The sulfur carrier subunit of molybdopterin synthase posed a problem of mixed chemistry. At this site, aromatic and aliphatic side chains lay among charges of both signs, so an antibody had to cover greasy surface without stranding polar groups.

The target sequence: MKIYARFFALYRERVGQTMVEMDLPEDATVADLVDDVLKRWPDFSPEPSKIVTAANKEYVKHTHVLEDGDEVAFIPPVSGGA

The starting antibody Fv: VH: QVQLQESGPGLVKPSETLSLTCTVSGFSHDTWDDHWVRQAPGKGLEWLGVIDFLRTAYYNTPFTSRLTISVDTSKNQFSLKLSSVTAADTAVYYCARDEVLEDVHWGQGTLVTVSS VL: EIVLTQSPDFQSVTPKEKVTITCRASQSVGLDLHWYQQKPDQSPKLLIKHVSRRESGIPSRFSGSGSGTDFTLTINSLEAEDAATYYCQQTLGNTATFGQGTKLEIK

Backbone model:
Amino acid sequence: MKIYARFFALYRERVGQTMVEMDLPEDATVADLVDDVLKRWPDFSPEPSKIVTAANKEYVKHTHVLEDGDEVAFIPPVSGGA
Amino acid sequence: QVQLQESGPGLVKPSETLSLTCTVSGFSHDTWDDHWVRQAPGKGLEWLGVIDFLRTAYYNTPFTSRLTISVDTSKNQFSLKLSSVTAADTAVYYCARDEVLEDVHWGQGTLVTVSS
Amino acid sequence: EIVLTQSPDFQSVTPKEKVTITCRASQSVGLDLHWYQQKPDQSPKLLIKHVSRRESGIPSRFSGSGSGTDFTLTINSLEAEDAATYYCQQTLGNTATFGQGTKLEIK
Repeated sequence: MKIYARFFALYRERVGQTMVEMDLPEDATVADLVDDVLKRWPDFSPEPSKIVTAANKEYVKHTHVLEDGDEVAFIPPVSGGA
Repeated sequence: QVQLQESGPGLVKPSETLSLTCTVSGFSHDTWDDHWVRQAPGKGLEWLGVIDFLRTAYYNTPFTSRLTISVDTSKNQFSLKLSSVTAADTAVYYCARDEVLEDVHWGQGTLVTVSS
Repeated sequence: EIVLTQSPDFQSVTPKEKVTITCRASQSVGLDLHWYQQKPDQSPKLLIKHVSRRESGIPSRFSGSGSGTDFTLTINSLEAEDAATYYCQQTLGNTATFGQGTKLEIK
């Protein structure tokens, strides 16, 4: 299953790209995607469980189940934390 | 829906500072990148720089010594200052916002002429 | 600095023909390659984001493809309203650049 991670602000700086393609198992969740991002970029966030995410232009929880081709935005908080 | 409008003087003298403001109206969310792009008459698009919602700015290399981009979140505005202008800086200046929950939105553009 | 080189600079085309515009990057830009359309006296309009993802409201005759350094915008059946200048843009990392543009005219 192909998922497209999109990064803003300091997350974009840490990744070095605005979008990356990620391979995930079928029925993977946003939490699974976050885990894979942290494996590839270990310094991505000090509090990965608090990362704000949006799928297909809607805010979603980390329990959200992904579909093939979904775009997931990783949004840093305004105060600069997780 | 989000709308962008450029404003500022249409005429600037050589060696002075070109100053423009982009006002964002309509629905706007907390996560965005705000860009300035220009186009000299009869020429292509030239990306100038960006400022993100965390106030971090990045500039196109030729402009790093002359260009400042800033944002005023209380007014939902972002601005461009380009110092030491010459006739080569005559262009239509566009602002644009790339927002996580919206499509990319562009202003209509404003012509700035650098002339004595 | 990443340079984008488009080809051709100019093309005169007949309606219903297939049109192909290429963009070559001086280094890999990953998925951070986009296509804009600009008609005379108008703001640029985003057509294709991240190589192949059409923006909402963009007709299906527009498609994008490519990877790494070589990218293509295709218009499968040209309409008269598609006469415009087309730009590729890269947004790798924290900065961006545009290609020099490709002007399409209707013959």

All structures and binding effects here were predicted by computation, and none was measured. Numbering is sequential along each chain. Antibody residues are labelled heavy or light, and the rest belong to the target. The parent means the best design so far.

## Variant 1

We began with heavy F53Y, light L31K and light R53Q. The phenylalanine had touched target A9, P76 and V78, the leucine had covered Y4 and M19 through E21, and the arginine had paired with E71.

Relative to the parent, the set was likely very detrimental to binding. No reliable pose emerged, so contacts could not explain why.

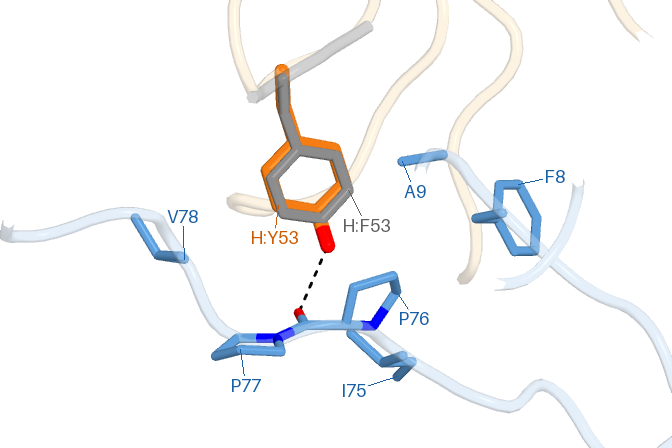
Heavy F53Y near target A9, P76 and V78, with the old side chain gray, the new one orange and target residues blue. Only one of the repeated predictions is pictured each time, with dashes for its possible hydrogen bonds; a bond that most other predictions lack is treated as absent in the text.

## Variant 2

Next came heavy D52L, F53Y and L101F. In CDR-H2, the aspartate had touched target A9, and the phenylalanine A9, P76 and V78. The CDR-H3 leucine had rested against K57 and Y59.

With these in place, predicted binding was stronger, and this became the parent. Heavy L52 added E13, heavy Y53 kept only V78, and heavy F101 extended to A54 and I75. Broader nonpolar packing may have helped, though no change was isolated.

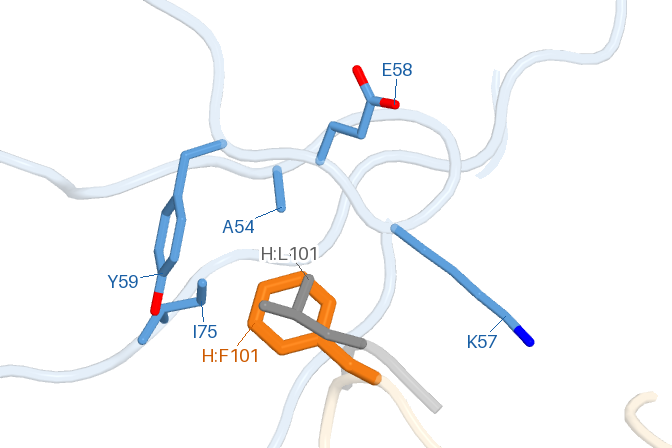
Heavy L101F among target A54, K57, Y59 and I75.

## Variant 3

Heavy F101I replaced the ring spanning target A54, K57, Y59 and I75. Light G93D and T95I altered a glycine whose backbone bonded to R12 and G16, and a threonine grazing R12.

The model made this an inferior binder. Heavy I101 retained only K57, and light D93 only the G16 bond, so either loss could have mattered.

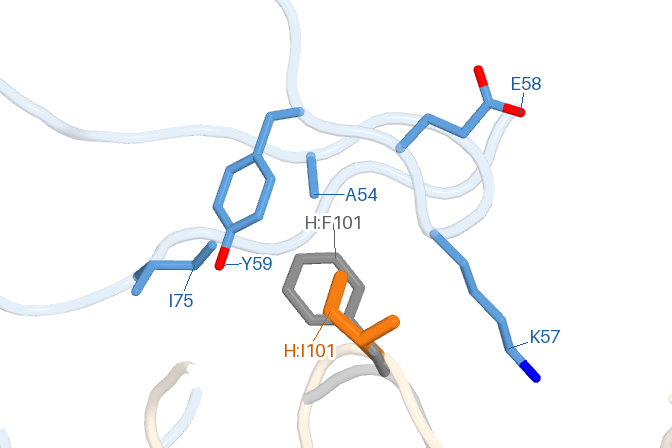
Heavy F101I beside target A54, K57, Y59 and I75.

## Variant 4

Here heavy R55E and F101L joined light R54L. Heavy R55 had contacted target A9 and L10 and salt-bridged E13, heavy F101 had covered the patch around Y59, and light R54 had no lasting partner.

The short version: likely much worse binding. Heavy E55 disengaged, heavy L101 reached only K57 and Y59, and light L54 stayed uninvolved. Repulsion from E13 plausibly compounded the reduced packing.

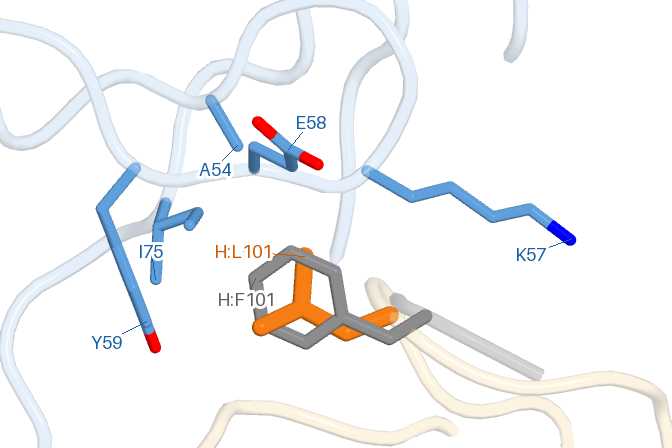
Heavy F101L with target A54, K57, Y59 and I75.

## Variant 5

Light H50L stood alone, replacing a CDR-L2 histidine that hydrogen-bonded to target T18 and lay against M19.

The parent was predicted to remain the better binder by far. Leucine touched M19 and R6 but lost the T18 bond, while neighbouring light-chain contacts with M19 and V20 fell away. Nonpolar bulk apparently could not substitute for a ring that both packed and bonded.

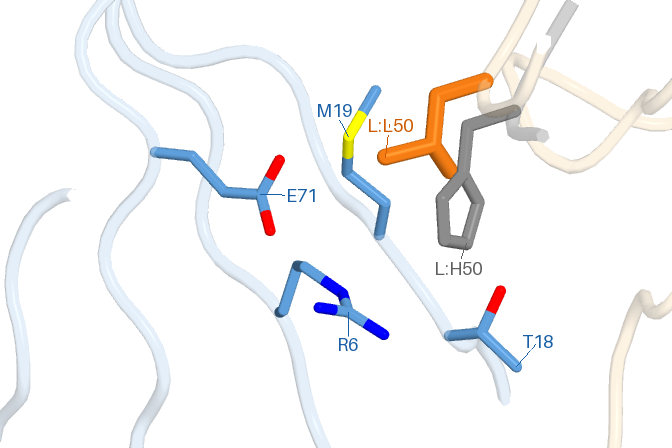
Light H50L near target R6, T18 and M19.

## Variant 6

This variant combined heavy E99R, heavy V100A and light L31G. The glutamate had skimmed target R6 and F8, the valine had met F8 and I75, and the leucine had covered Y4 and M19 through E21.

Together they were likely highly detrimental to binding. The model could not settle on a pose, though trimming hydrophobic side chains on both chains was a plausible cause.

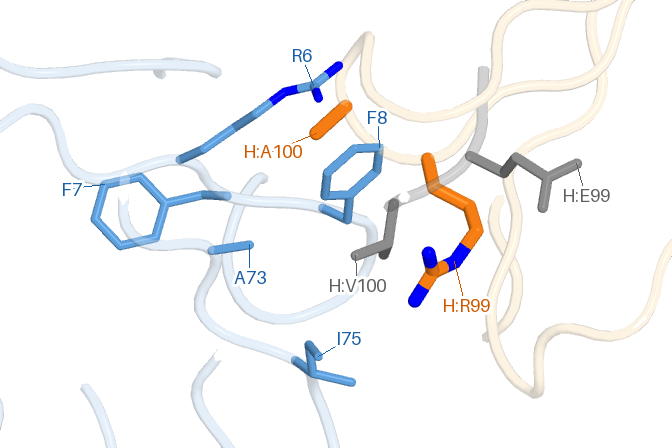
Heavy V100A and E99R, laid onto the parent's pose, near target R6, F8 and I75.

## Variant 7

Heavy Y58I came with light G30D and T95S. The tyrosine had leaned on target E13 and hydrogen-bonded to it, while the glycine and threonine had only brushed Q17 and R12, respectively.

With these in place, computed binding was far weaker. There was no dependable structure to inspect, but isoleucine lacked the hydroxyl for that bond, which may have contributed.

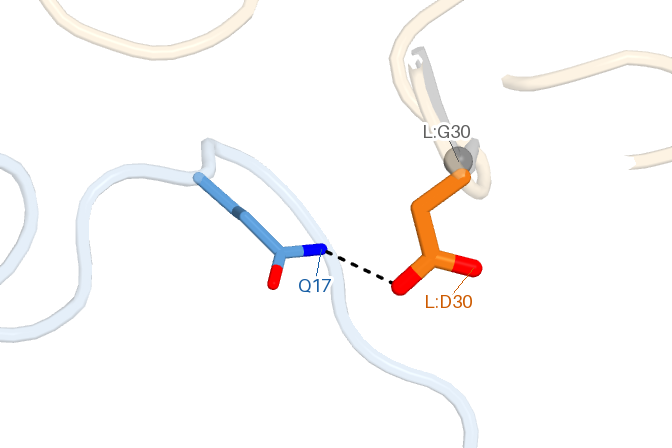
Light G30D beside target Q17.

## Variant 8

Heavy Y53W enlarged the CDR-H2 ring that rested on target V78.

With tryptophan installed, the antibody was expected to be an inferior binder. The new ring still met only V78, so the extra bulk found no new partner, and the contacts left the decline unexplained.

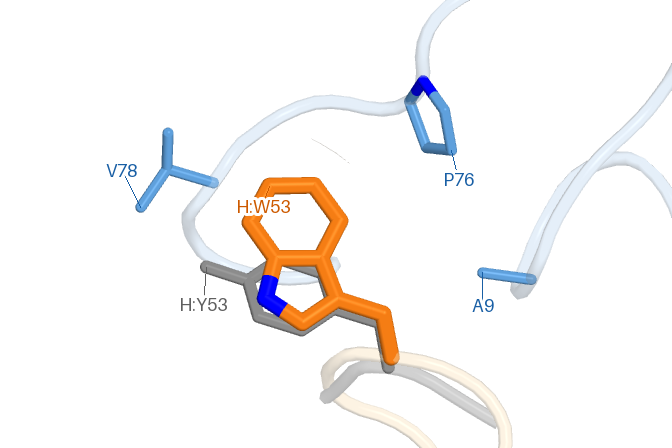
Heavy Y53W near target A9, P76 and V78.

## Variant 9

Light L92Y replaced a CDR-L3 leucine lying against target Q17.

In short: likely better binding, and this became the parent. Tyrosine kept the same partner. Its flat, more polar ring perhaps suited the glutamine amide better than a branched hydrocarbon did, although no new hydrogen bond appeared.

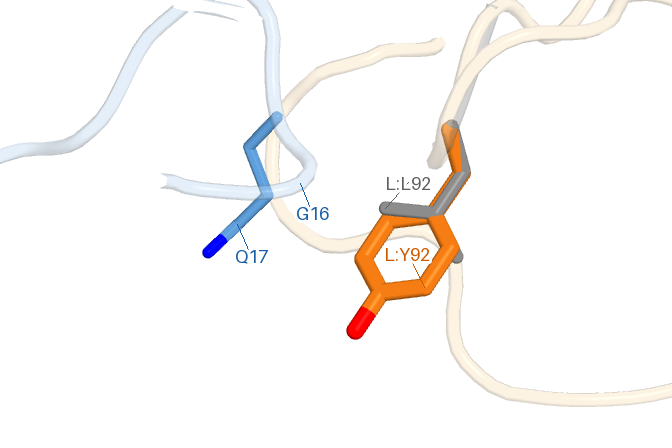
Light L92Y beside target G16 and Q17.

## Variant 10

Staying in CDR-L3, we came to light T91Q, N94K and T95W. Light T91 had made a backbone hydrogen bond with target R12, light N94 had contacted E13, and light T95 had grazed R12.

The parent was expected to bind far better. Glutamine merely brushed R12 and T18, lysine and tryptophan found no stable partners, and heavy D98 lost its salt bridge to R6. The loop had probably lost its fit against the target helix.

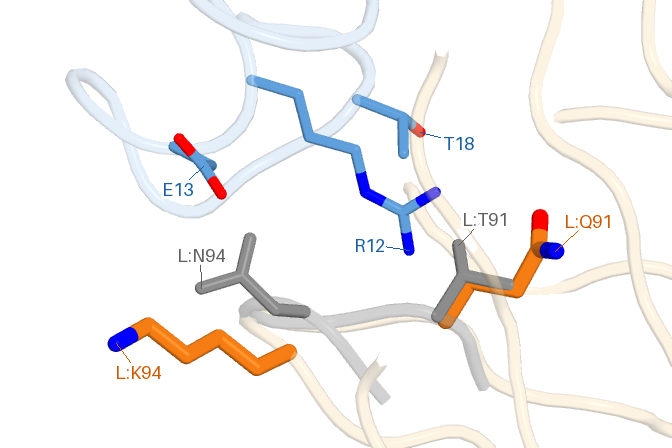
Light T91Q and N94K near target R12, E13 and T18.

## Variant 11

Heavy T31M and D103E accompanied the reversion light Y92L. The threonine had touched target F8 and P76, the aspartate had paired with K57, and the tyrosine had met Q17.

The combination was likely very harmful to binding. Methionine exchanged F8 for I75, glutamate lost K57, and leucine stayed on Q17. Heavy D33 also lost a bond to the A9 backbone. The reversion undid a predicted gain, and the heavy changes may have added to the cost.

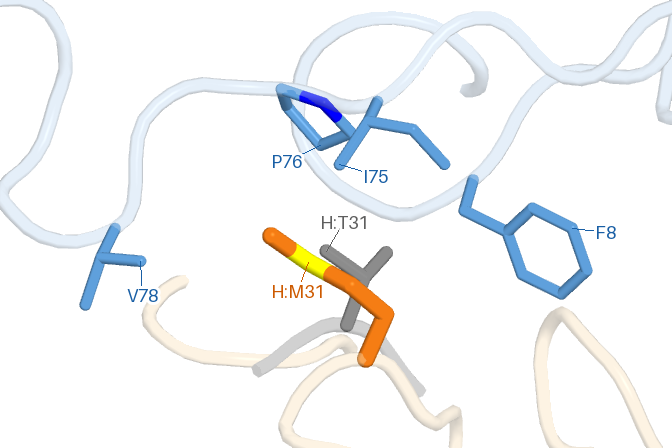
Heavy T31M among target F8, I75 and P76.

## Variant 12

Heavy H29D, T56S and E99G altered the fringe of the interface. The histidine had no regular partner, the threonine had skimmed target E13, and the glutamate R6 and F8.

With these in place, modelled binding was stronger, and all were carried forward. The new residues stayed just as peripheral. Elsewhere, heavy D30 gained a hydrogen bond to Y59, heavy L52 reached R12, and heavy Y53 regained V78, while the salt bridges to R6 and K57 and the bond to the A9 backbone disappeared. The loops may have resettled, but this mixed exchange did not clearly explain the gain.

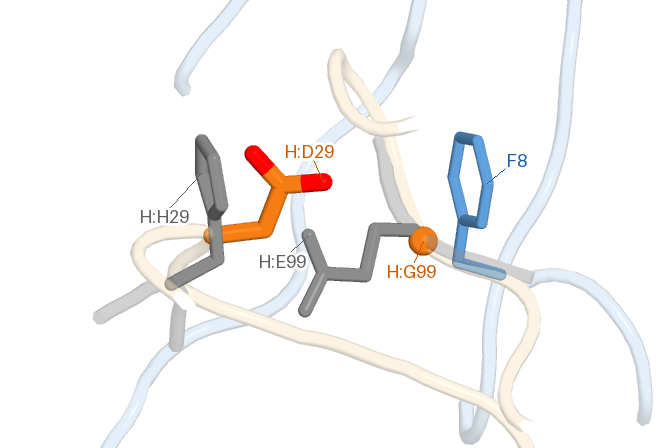
Heavy E99G and H29D, shown with target F8.

## Variant 13

Heavy Y58N and G99K came with light Y92H. The heavy tyrosine had bonded to target E13, the glycine had grazed R6 and F8, and the light tyrosine had rested on Q17.

This was predicted to be a greatly inferior binder. Asparagine lost E13, lysine remained marginal, and histidine kept Q17. Hydrogen bonds to Y59 and R6 vanished too, although the R6 salt bridge returned. Losing the E13 contact was one plausible cause, as in variant 7.

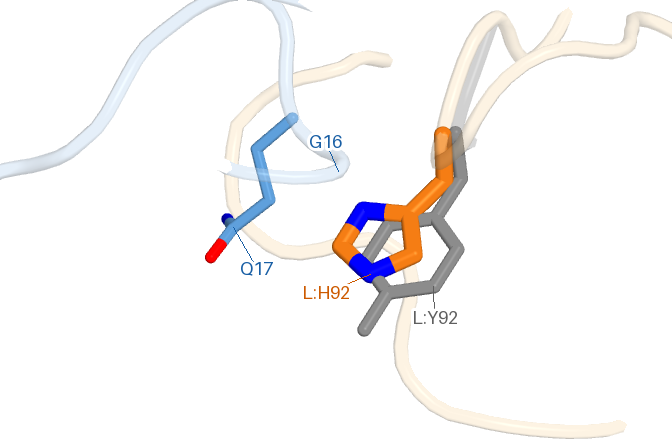
Light Y92H beside target G16 and Q17.

## Variant 14

Heavy D33K reversed the charge of a CDR-H1 aspartate that had formed a salt bridge with target R12.

The short version: likely far worse binding. No trustworthy pose remained, presumably because an attractive pair had given way to two positive charges.

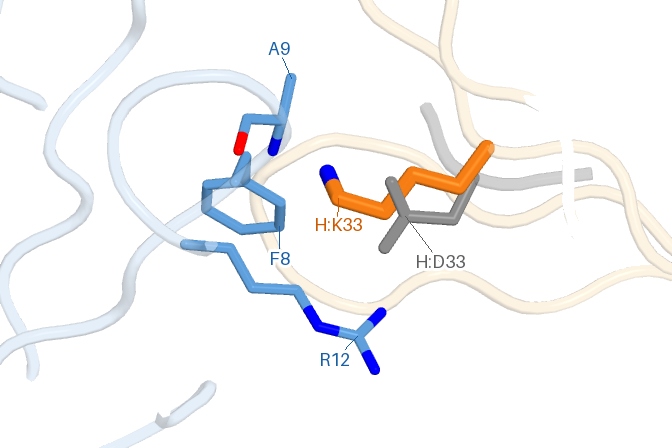
Heavy D33K, laid onto the parent's pose, near target F8, A9 and R12.

## Variant 15

Heavy D33W and G99E were joined by light T91N. The aspartate had paired with target R12, the glycine had brushed R6 and F8, and the threonine's backbone had bonded to R12.

The parent was predicted to stay much the better binder. Tryptophan lay against R12 without balancing its charge, glutamate grazed F8, and asparagine kept the backbone bond while adding contact with R12. Other heavy-chain contacts with F8, R12 and Y59 were lost. Packing around the arginine seemed a poor substitute for an ion pair.

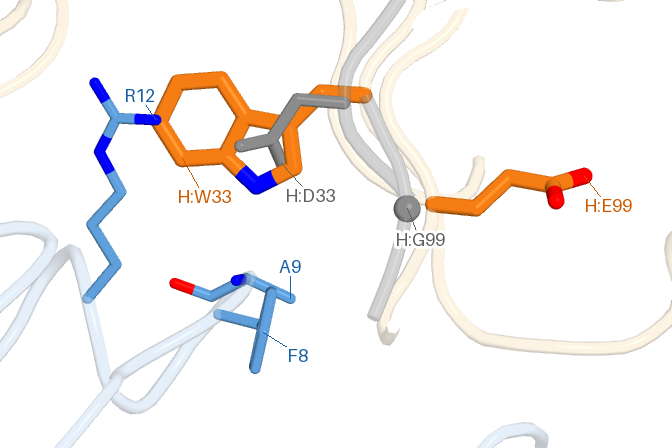
Heavy D33W and G99E near target F8, A9 and R12.

## The overall design and its lessons

Variant 12 was the best overall, with predicted binding far better than the start. It carried heavy H29D, D52L, F53Y, T56S, E99G and L101F, plus light L92Y.

Its sequence: VH: QVQLQESGPGLVKPSETLSLTCTVSGFSDDTWDDHWVRQAPGKGLEWLGVILYLRSAYYNTPFTSRLTISVDTSKNQFSLKLSSVTAADTAVYYCARDGVFEDVHWGQGTLVTVSS VL: EIVLTQSPDFQSVTPKEKVTITCRASQSVGLDLHWYQQKPDQSPKLLIKHVSRRESGIPSRFSGSGSGTDFTLTINSLEAEDAATYYCQQTYGNTATFGQGTKLEIK

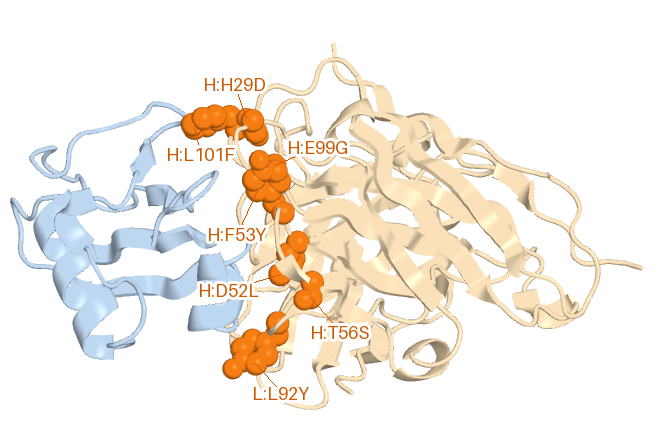
The whole final complex, with the target pale blue, the binder pale orange and side chains differing from the start as orange spheres.

So what did this target want? Where single changes gave the clearest evidence, the predictions favored aspartate at heavy 33 opposite R12, a hydrogen-bonding histidine at light 50 beside T18, and tyrosine at light 92 against Q17. At heavy 53, over V78, they preferred tyrosine to tryptophan.

More tentatively, from grouped changes, they favored heavy R55 and Y58 around E13, an aromatic ring at heavy 101 against A54, K57 and Y59, and aliphatic packing from heavy L52 on A9, heavy V100 on F8 and light L31 around M19. They argued against placing like charges opposite R12 or E13, shrinking those hydrophobic side chains, or trading a polar partnership for bulk alone.